The target is a DUF1285 domain-containing protein from an Oceanospirillaceae bacterium.

Target sequence: MLDDLIKQAQQIPDYPLASWTPEFKGDMDLVVEANGTWIHQGQPIVKTKIMQLFSRLLQRQNSGDYWLMTPVEAFSITVEDLPFTIVSADQTTVDTVAQWQFTSNCGDQICLLSPNQLQVTLDELGQPQPQLLVRDGLWARISRSVFFQLAMACDTVQTKTGPRAILVSAGVKYDFGAI

Starting minibinder: MKERIKKFFKDLDEALEEDPNISFLDFFIDYFNGDDDDDDDDLEDFTDEDFLELPEPWKKLRKKR

Computed backbone of the complex, before any changes:
Amino acid sequence: MLDDLIKQAQQIPDYPLASWTPEFKGDMDLVVEANGTWIHQGQPIVKTKIMQLFSRLLQRQNSGDYWLMTPVEAFSITVEDLPFTIVSADQTTVDTVAQWQFTSNCGDQICLLSPNQLQVTLDELGQPQPQLLVRDGLWARISRSVFFQLAMACDTVQTKTGPRAILVSAGVKYDFGAI
Amino acid sequence: MKERIKKFFKDLDEALEEDPNISFLDFFIDYFNGDDDDDDDDLEDFTDEDFLELPEPWKKLRKKR
Repeated sequence: MLDDLIKQAQQIPDYPLASWTPEFKGDMDLVVEANGTWIHQGQPIVKTKIMQLFSRLLQRQNSGDYWLMTPVEAFSITVEDLPFTIVSADQTTVDTVAQWQFTSNCGDQICLLSPNQLQVTLDELGQPQPQLLVRDGLWARISRSVFFQLAMACDTVQTKTGPRAILVSAGVKYDFGAI
Repeated sequence: MKERIKKFFKDLDEALEEDPNISFLDFFIDYFNGDDDDDDDDLEDFTDEDFLELPEPWKKLRKKR
């Protein structure tokens, strides 16, 4: 399966979340802020390893709610924007072809190989807000600093609706939105 | 390494004796996020696979009650 090969290349752990039948215990006082900070009971989580471990327990429910899942209990949490944030990007070479690799605030490594991994929406001012797929319905907001880095690497392509920023990764073109 | 994981489970068992309704996830955060020192070698010893197995001992302890 192509999806399995992508997961292996990106070294994403495959927890058996679907096999668990936990008791839903309600809301947990845990907030993932839009800037990627996790706040537990009013205090920031300062240990990245805690966020890394807990991020593997995240599941987005069909309702759109976000839960932390264990085998025995589950809790809903609050996510202000998206559950992950992309905090760095690097361009690398694989088989003589340049590609982009991204790192989330929780340590996920994501190679941009397929168009379904990138989604661009617009904010209230019409500005692009790109997001990158981490796994199964869970997305990361590309941080402002990474966005500017990518914009500097984009080609500008003139279209009938004006110039657009085009990023190239692994030989594939990605429309990052209007300039 | 494994000694530090054993200490976490021992402390969890003691906390459950005092309050059987403790949330494992809240306890885990409180235990490690407030433990300042240093390098947090205790926390670094948890692998993803170890973390996956944590709830099974907790479920077993609940049934004993």

All structures and binding outcomes here were predicted by computation, and none was measured.

## Variant 1

N33V/F46Q/R62K made the binder far less likely to bind, by the model. In the starting design, loop residue N33 hydrogen-bonded to the backbone of target P44 and V46, F46 made a backbone hydrogen bond with target K49, and R62 had no consistent partner. Valine cannot reproduce asparagine's side-chain bonds, a plausible cost, but the variant could not be placed reliably and no change was isolated. The starting design remained the template, the best design so far and the basis for the next variant.

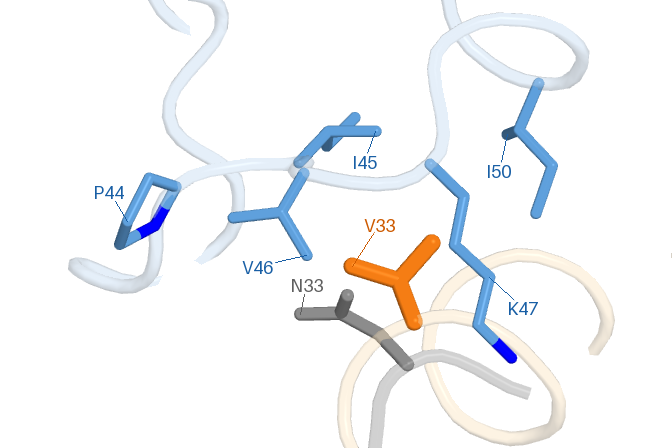
N33V near target P44, I45, V46, K47 and I50, with the old side chain gray, the new one orange and target residues blue. Here and below, any dashes link polar atoms that lie close in one sampled model; the text goes by what most predictions agree on, which may be fewer bonds.

## Variant 2

L25R/F28Y/L52F was predicted to diminish binding sharply and was discarded. On helix 2, L25 had nestled among target M28, F54, L68, T70 and F75, and F28 against target L53 and F54. L52, on helix 4, had met target P16 and W20. No trustworthy binding mode emerged. Putting a charge into L25's largely nonpolar pocket is the obvious suspect, though the other changes may have contributed.

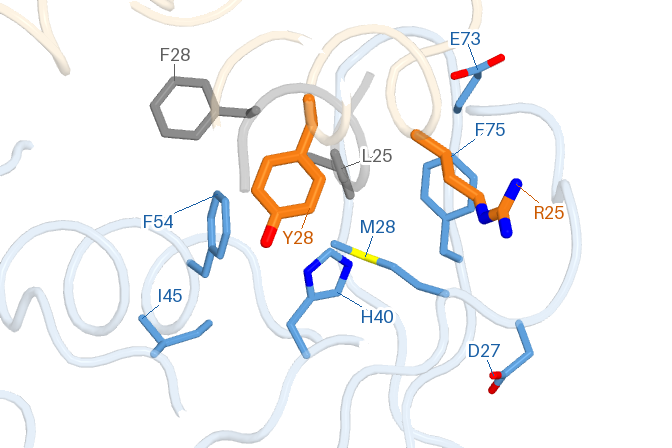
L25R and F28Y, with target residues including M28, F54 and F75.

## Variant 3

With L43F/E56M/W58Y, the modelled interaction got stronger. On helix 3, F43 offered a larger nonpolar surface to leucine's old partners, target K47, K49 and I50. On helix 4, W58 had rested on target V72, whereas Y58 hydrogen-bonded to target E73, whose carboxylate suits a hydroxyl donor. Binder R62 also gained a salt bridge to that glutamate, while position 56 still lacked a stable contact. Credit cannot be divided among the changes, and all three entered the template.

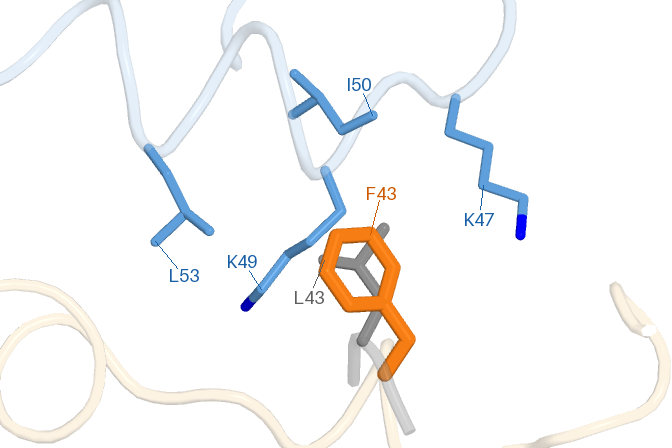
L43F beside target K47, K49, I50 and L53.

## Variant 4

S23G/F28M/D48L left the modelled interaction much weaker and was dropped. Glycine removed loop position 23's contact with target F75, and M28 kept target F54 but lost L53. On helix 4, D48 had hydrogen-bonded to target Y15 and formed a salt bridge with target R56. Leucine instead lay against target Y15, L53 and L57, possibly a poor exchange for those polar links.

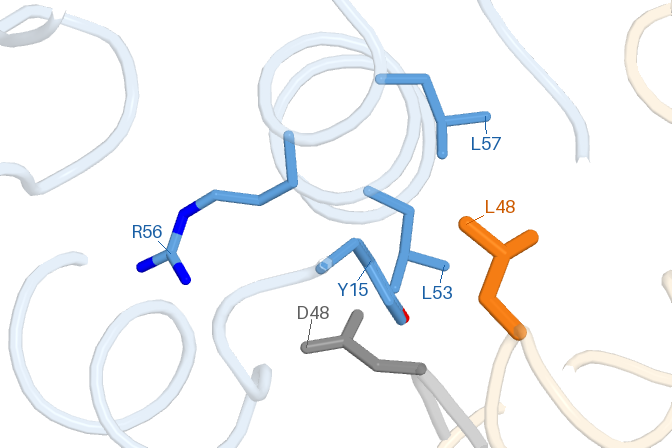
D48L among target Y15, L53, R56 and L57.

## Variant 5

S23K/F46Y was less likely to bind, by the model, so the template stood. K23 still reached target F75, but Y46 only grazed target K49, losing phenylalanine's backbone hydrogen bond there and its contact with target L53. Binder F28 and F43 lost contacts too. The added hydroxyl may have unsettled this nonpolar patch, although the lysine cannot be excluded.

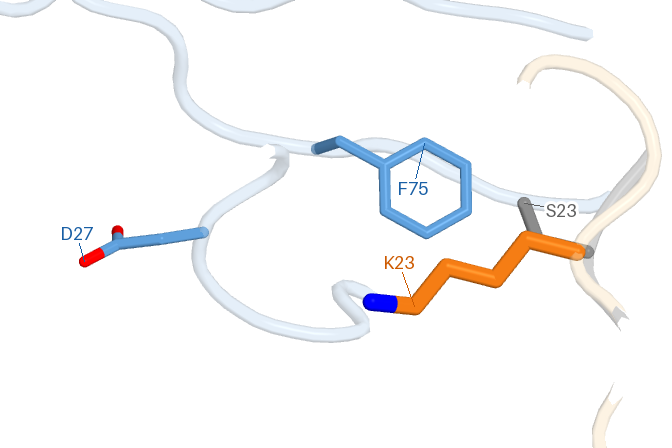
S23K near target D27 and F75, with the old binder overlaid on the new pose.

## Variant 6

F43Y alone was predicted to diminish binding and was not kept. Phenylalanine had lain against target K47, K49 and I50, whereas tyrosine merely brushed K47. Since leucine also made those contacts, this site probably prefers a fully nonpolar side chain against the isoleucine and the lysines' hydrocarbon stems.

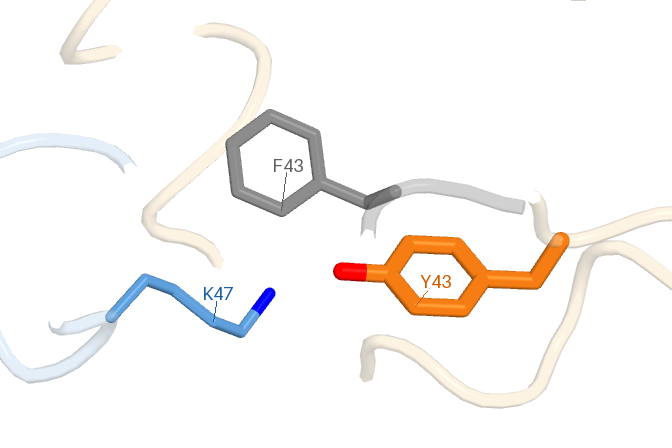
F43Y beside target K47, with the old binder superimposed on the new pose.

## Variant 7

F24L, on helix 2, was predicted to boost binding and joined the template. Both side chains only skimmed target E73, so the contacts do not explain the gain.

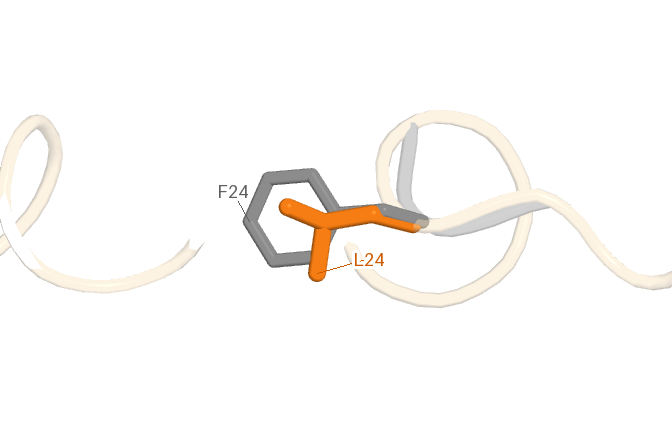
F24L, with no target residue near enough to draw.

## Variant 8

The model rated L12G/S23P far less likely to bind, and neither change was retained. Position 12, on helix 1, had no regular target contact either way, and P23 preserved serine's contact with target F75. Elsewhere, binder F51 lost target F54 and L57, and binder F46 lost its backbone hydrogen bond. Glycine may have destabilized the helix, or proline may have constrained the loop.

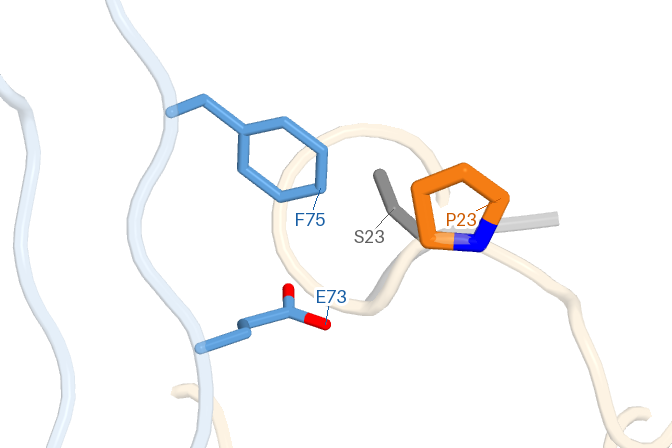
S23P beside target E73 and F75.

## Variant 9

D48G greatly weakened the modelled interaction, leaving the template unchanged. Aspartate had sat against target P13 and Y15, while glycine made only a backbone hydrogen bond to Y15. This template's model showed no salt bridge at position 48, so lost packing or glycine's flexibility within a helix may be responsible.

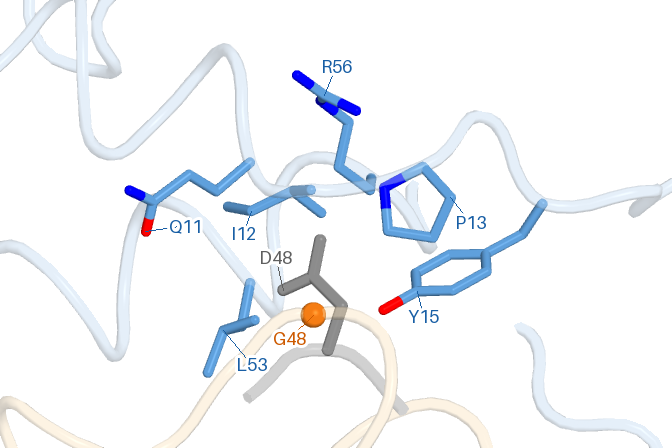
D48G, with target residues including P13, Y15 and R56.

## Variant 10

L52M/P55H made the binder more likely to bind, by the model. Flexible M52 retained leucine's contacts with target Y15 and W20 and also reached P71. H55 kept proline's contacts with target T70 and P71 but not V72. Backbone hydrogen bonds appeared from binder L24 to target E73 and from binder D48 to target Y15. Methionine's reach or the removal of proline from helix 4 could have improved the fit. Both changes were carried forward.

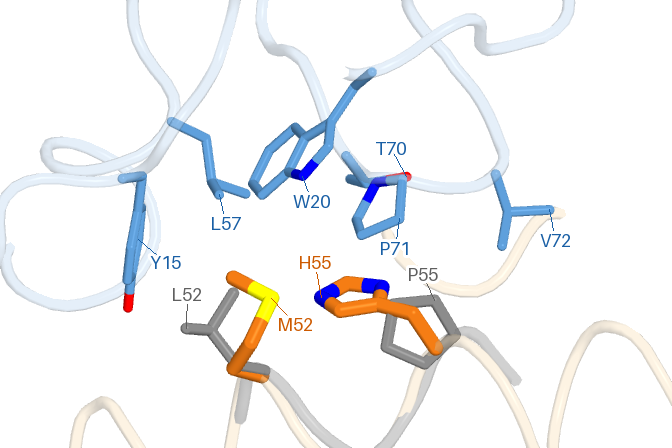
L52M and P55H near target Y15, W20, L57, T70, P71 and V72.

## Variant 11

D48N was predicted to diminish binding greatly and was rejected. In this template, D48 touched target P13, made a backbone hydrogen bond with Y15 and paired with R56. Asparagine had only glancing contacts with target P13, Y15 and L53, and binder Y58 let go of target E73. Because asparagine is similar in size but neutral, the charge probably matters.

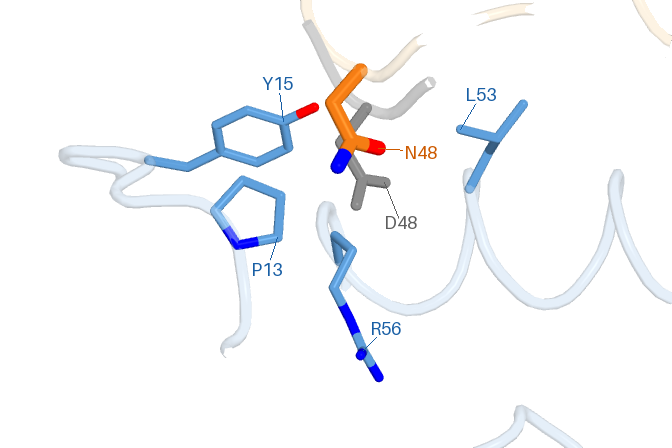
D48N among target P13, Y15, L53 and R56.

## Variant 12

With the loop changes I22Y/S23P, the modelled interaction became far weaker, and the template stayed. Position 22 still had no settled partner, and P23 still met target F75. However, the hydrogen bonds from binder D48 to target Y15 and from binder Y58 to target E73 disappeared. Both variants containing P23 fared poorly, suggesting a backbone problem, but neither tested it alone.

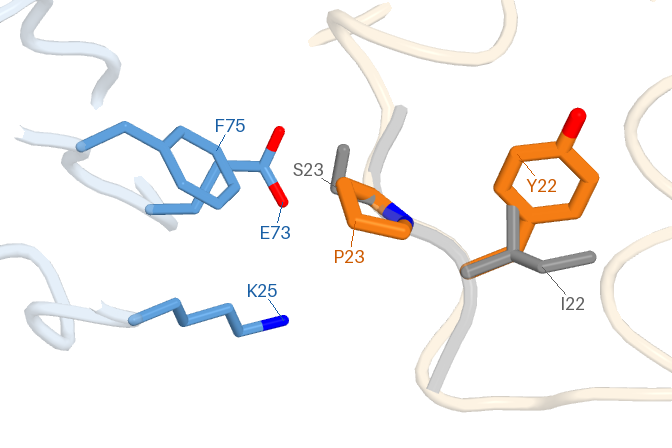
I22Y and S23P near target K25, E73 and F75.

## Variant 13

K7Q/I29T/H55I was much less likely to bind, by the model, and was set aside. Position 7, on helix 1, remained without a lasting contact, and I55 kept histidine's partners, target T70 and P71. On helix 2, T29 retained target H40 and I45 but lost F54, while nearby binder S23, L24 and L25 also shed contacts. Smaller, more polar threonine may have underfilled this site, though its effect was not isolated.

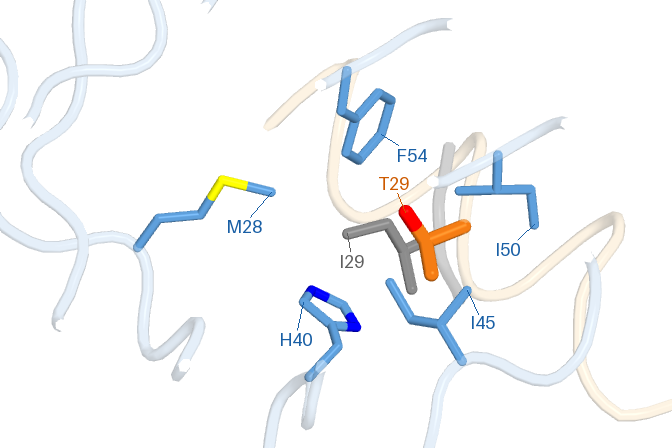
I29T among target M28, H40, I45, I50 and F54.

## Variant 14

F46M left predicted binding essentially unchanged, so the template kept phenylalanine. Methionine preserved both the backbone hydrogen bond to target K49 and the contact with target L53, suggesting that a nonpolar side chain can serve here without a ring.

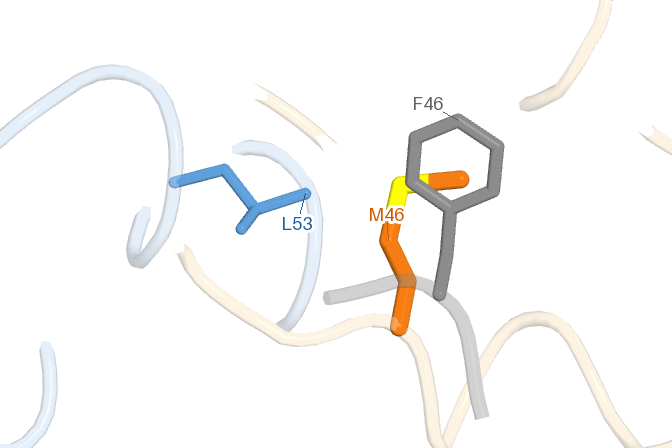
F46M beside target L53.

## Variant 15

D48G, now on the template containing M52 and H55, made the modelled interaction much weaker. Glycine kept the backbone hydrogen bond to target Y15 but lost the contact with P13 and the salt bridge to R56. Binder Y58 also separated from target E73. The backbone bond apparently could not stand in for the aspartate side chain.

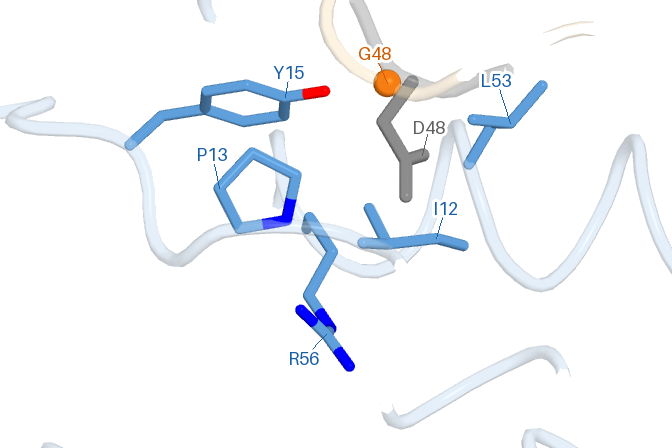
D48G near target I12, P13, Y15, L53 and R56.

## The best design and what the target favors

Variant 10 was best overall, carrying F24L/L43F/L52M/P55H/E56M/W58Y. Its interface was confidently predicted, and the model rated it far more likely to bind than the start.

Final sequence: MKERIKKFFKDLDEALEEDPNISLLDFFIDYFNGDDDDDDDDFEDFTDEDFMELHMPYKKLRKKR

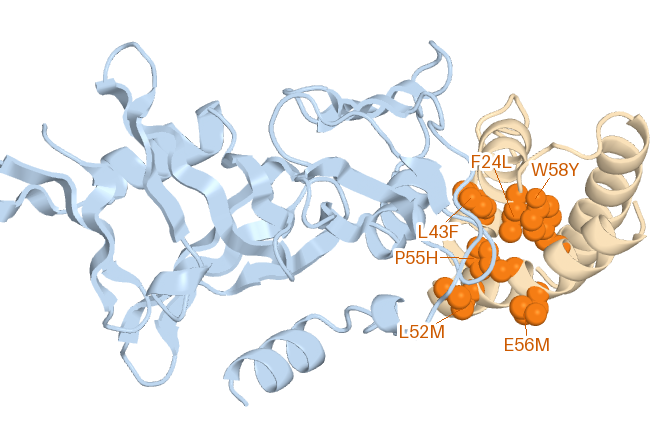
The final complex, with the target pale blue, the binder pale orange and side chains that differ from the start as orange spheres.

The predictions favor a nonpolar core, with binder L25, F28, I29 and F51 gathered around target F54. Beside it, they favor phenylalanine at binder position 43 and either phenylalanine or methionine at 46. Leucine is preferred to phenylalanine at 24, for unclear reasons. Binder M52, H55 and Y58 suit the target's T70 to E73 loop, although each arrived with other changes.

Among polar residues, binder D48 has the clearest support, facing target P13, Y15 and R56: every replacement tried brought a large predicted loss. The best model also retains hydrogen bonds from binder N33 to the target backbone and from binder D26 to target H40, plus a salt bridge from binder D40 to target K47.

The predictions argue against removing D48 or adding a hydroxyl at binder position 43. More tentatively, since these changes came in groups, they disfavor charged or more polar residues at 25, 28, 29 and 46, valine at 33, glycine at 12, and glycine or proline at 23.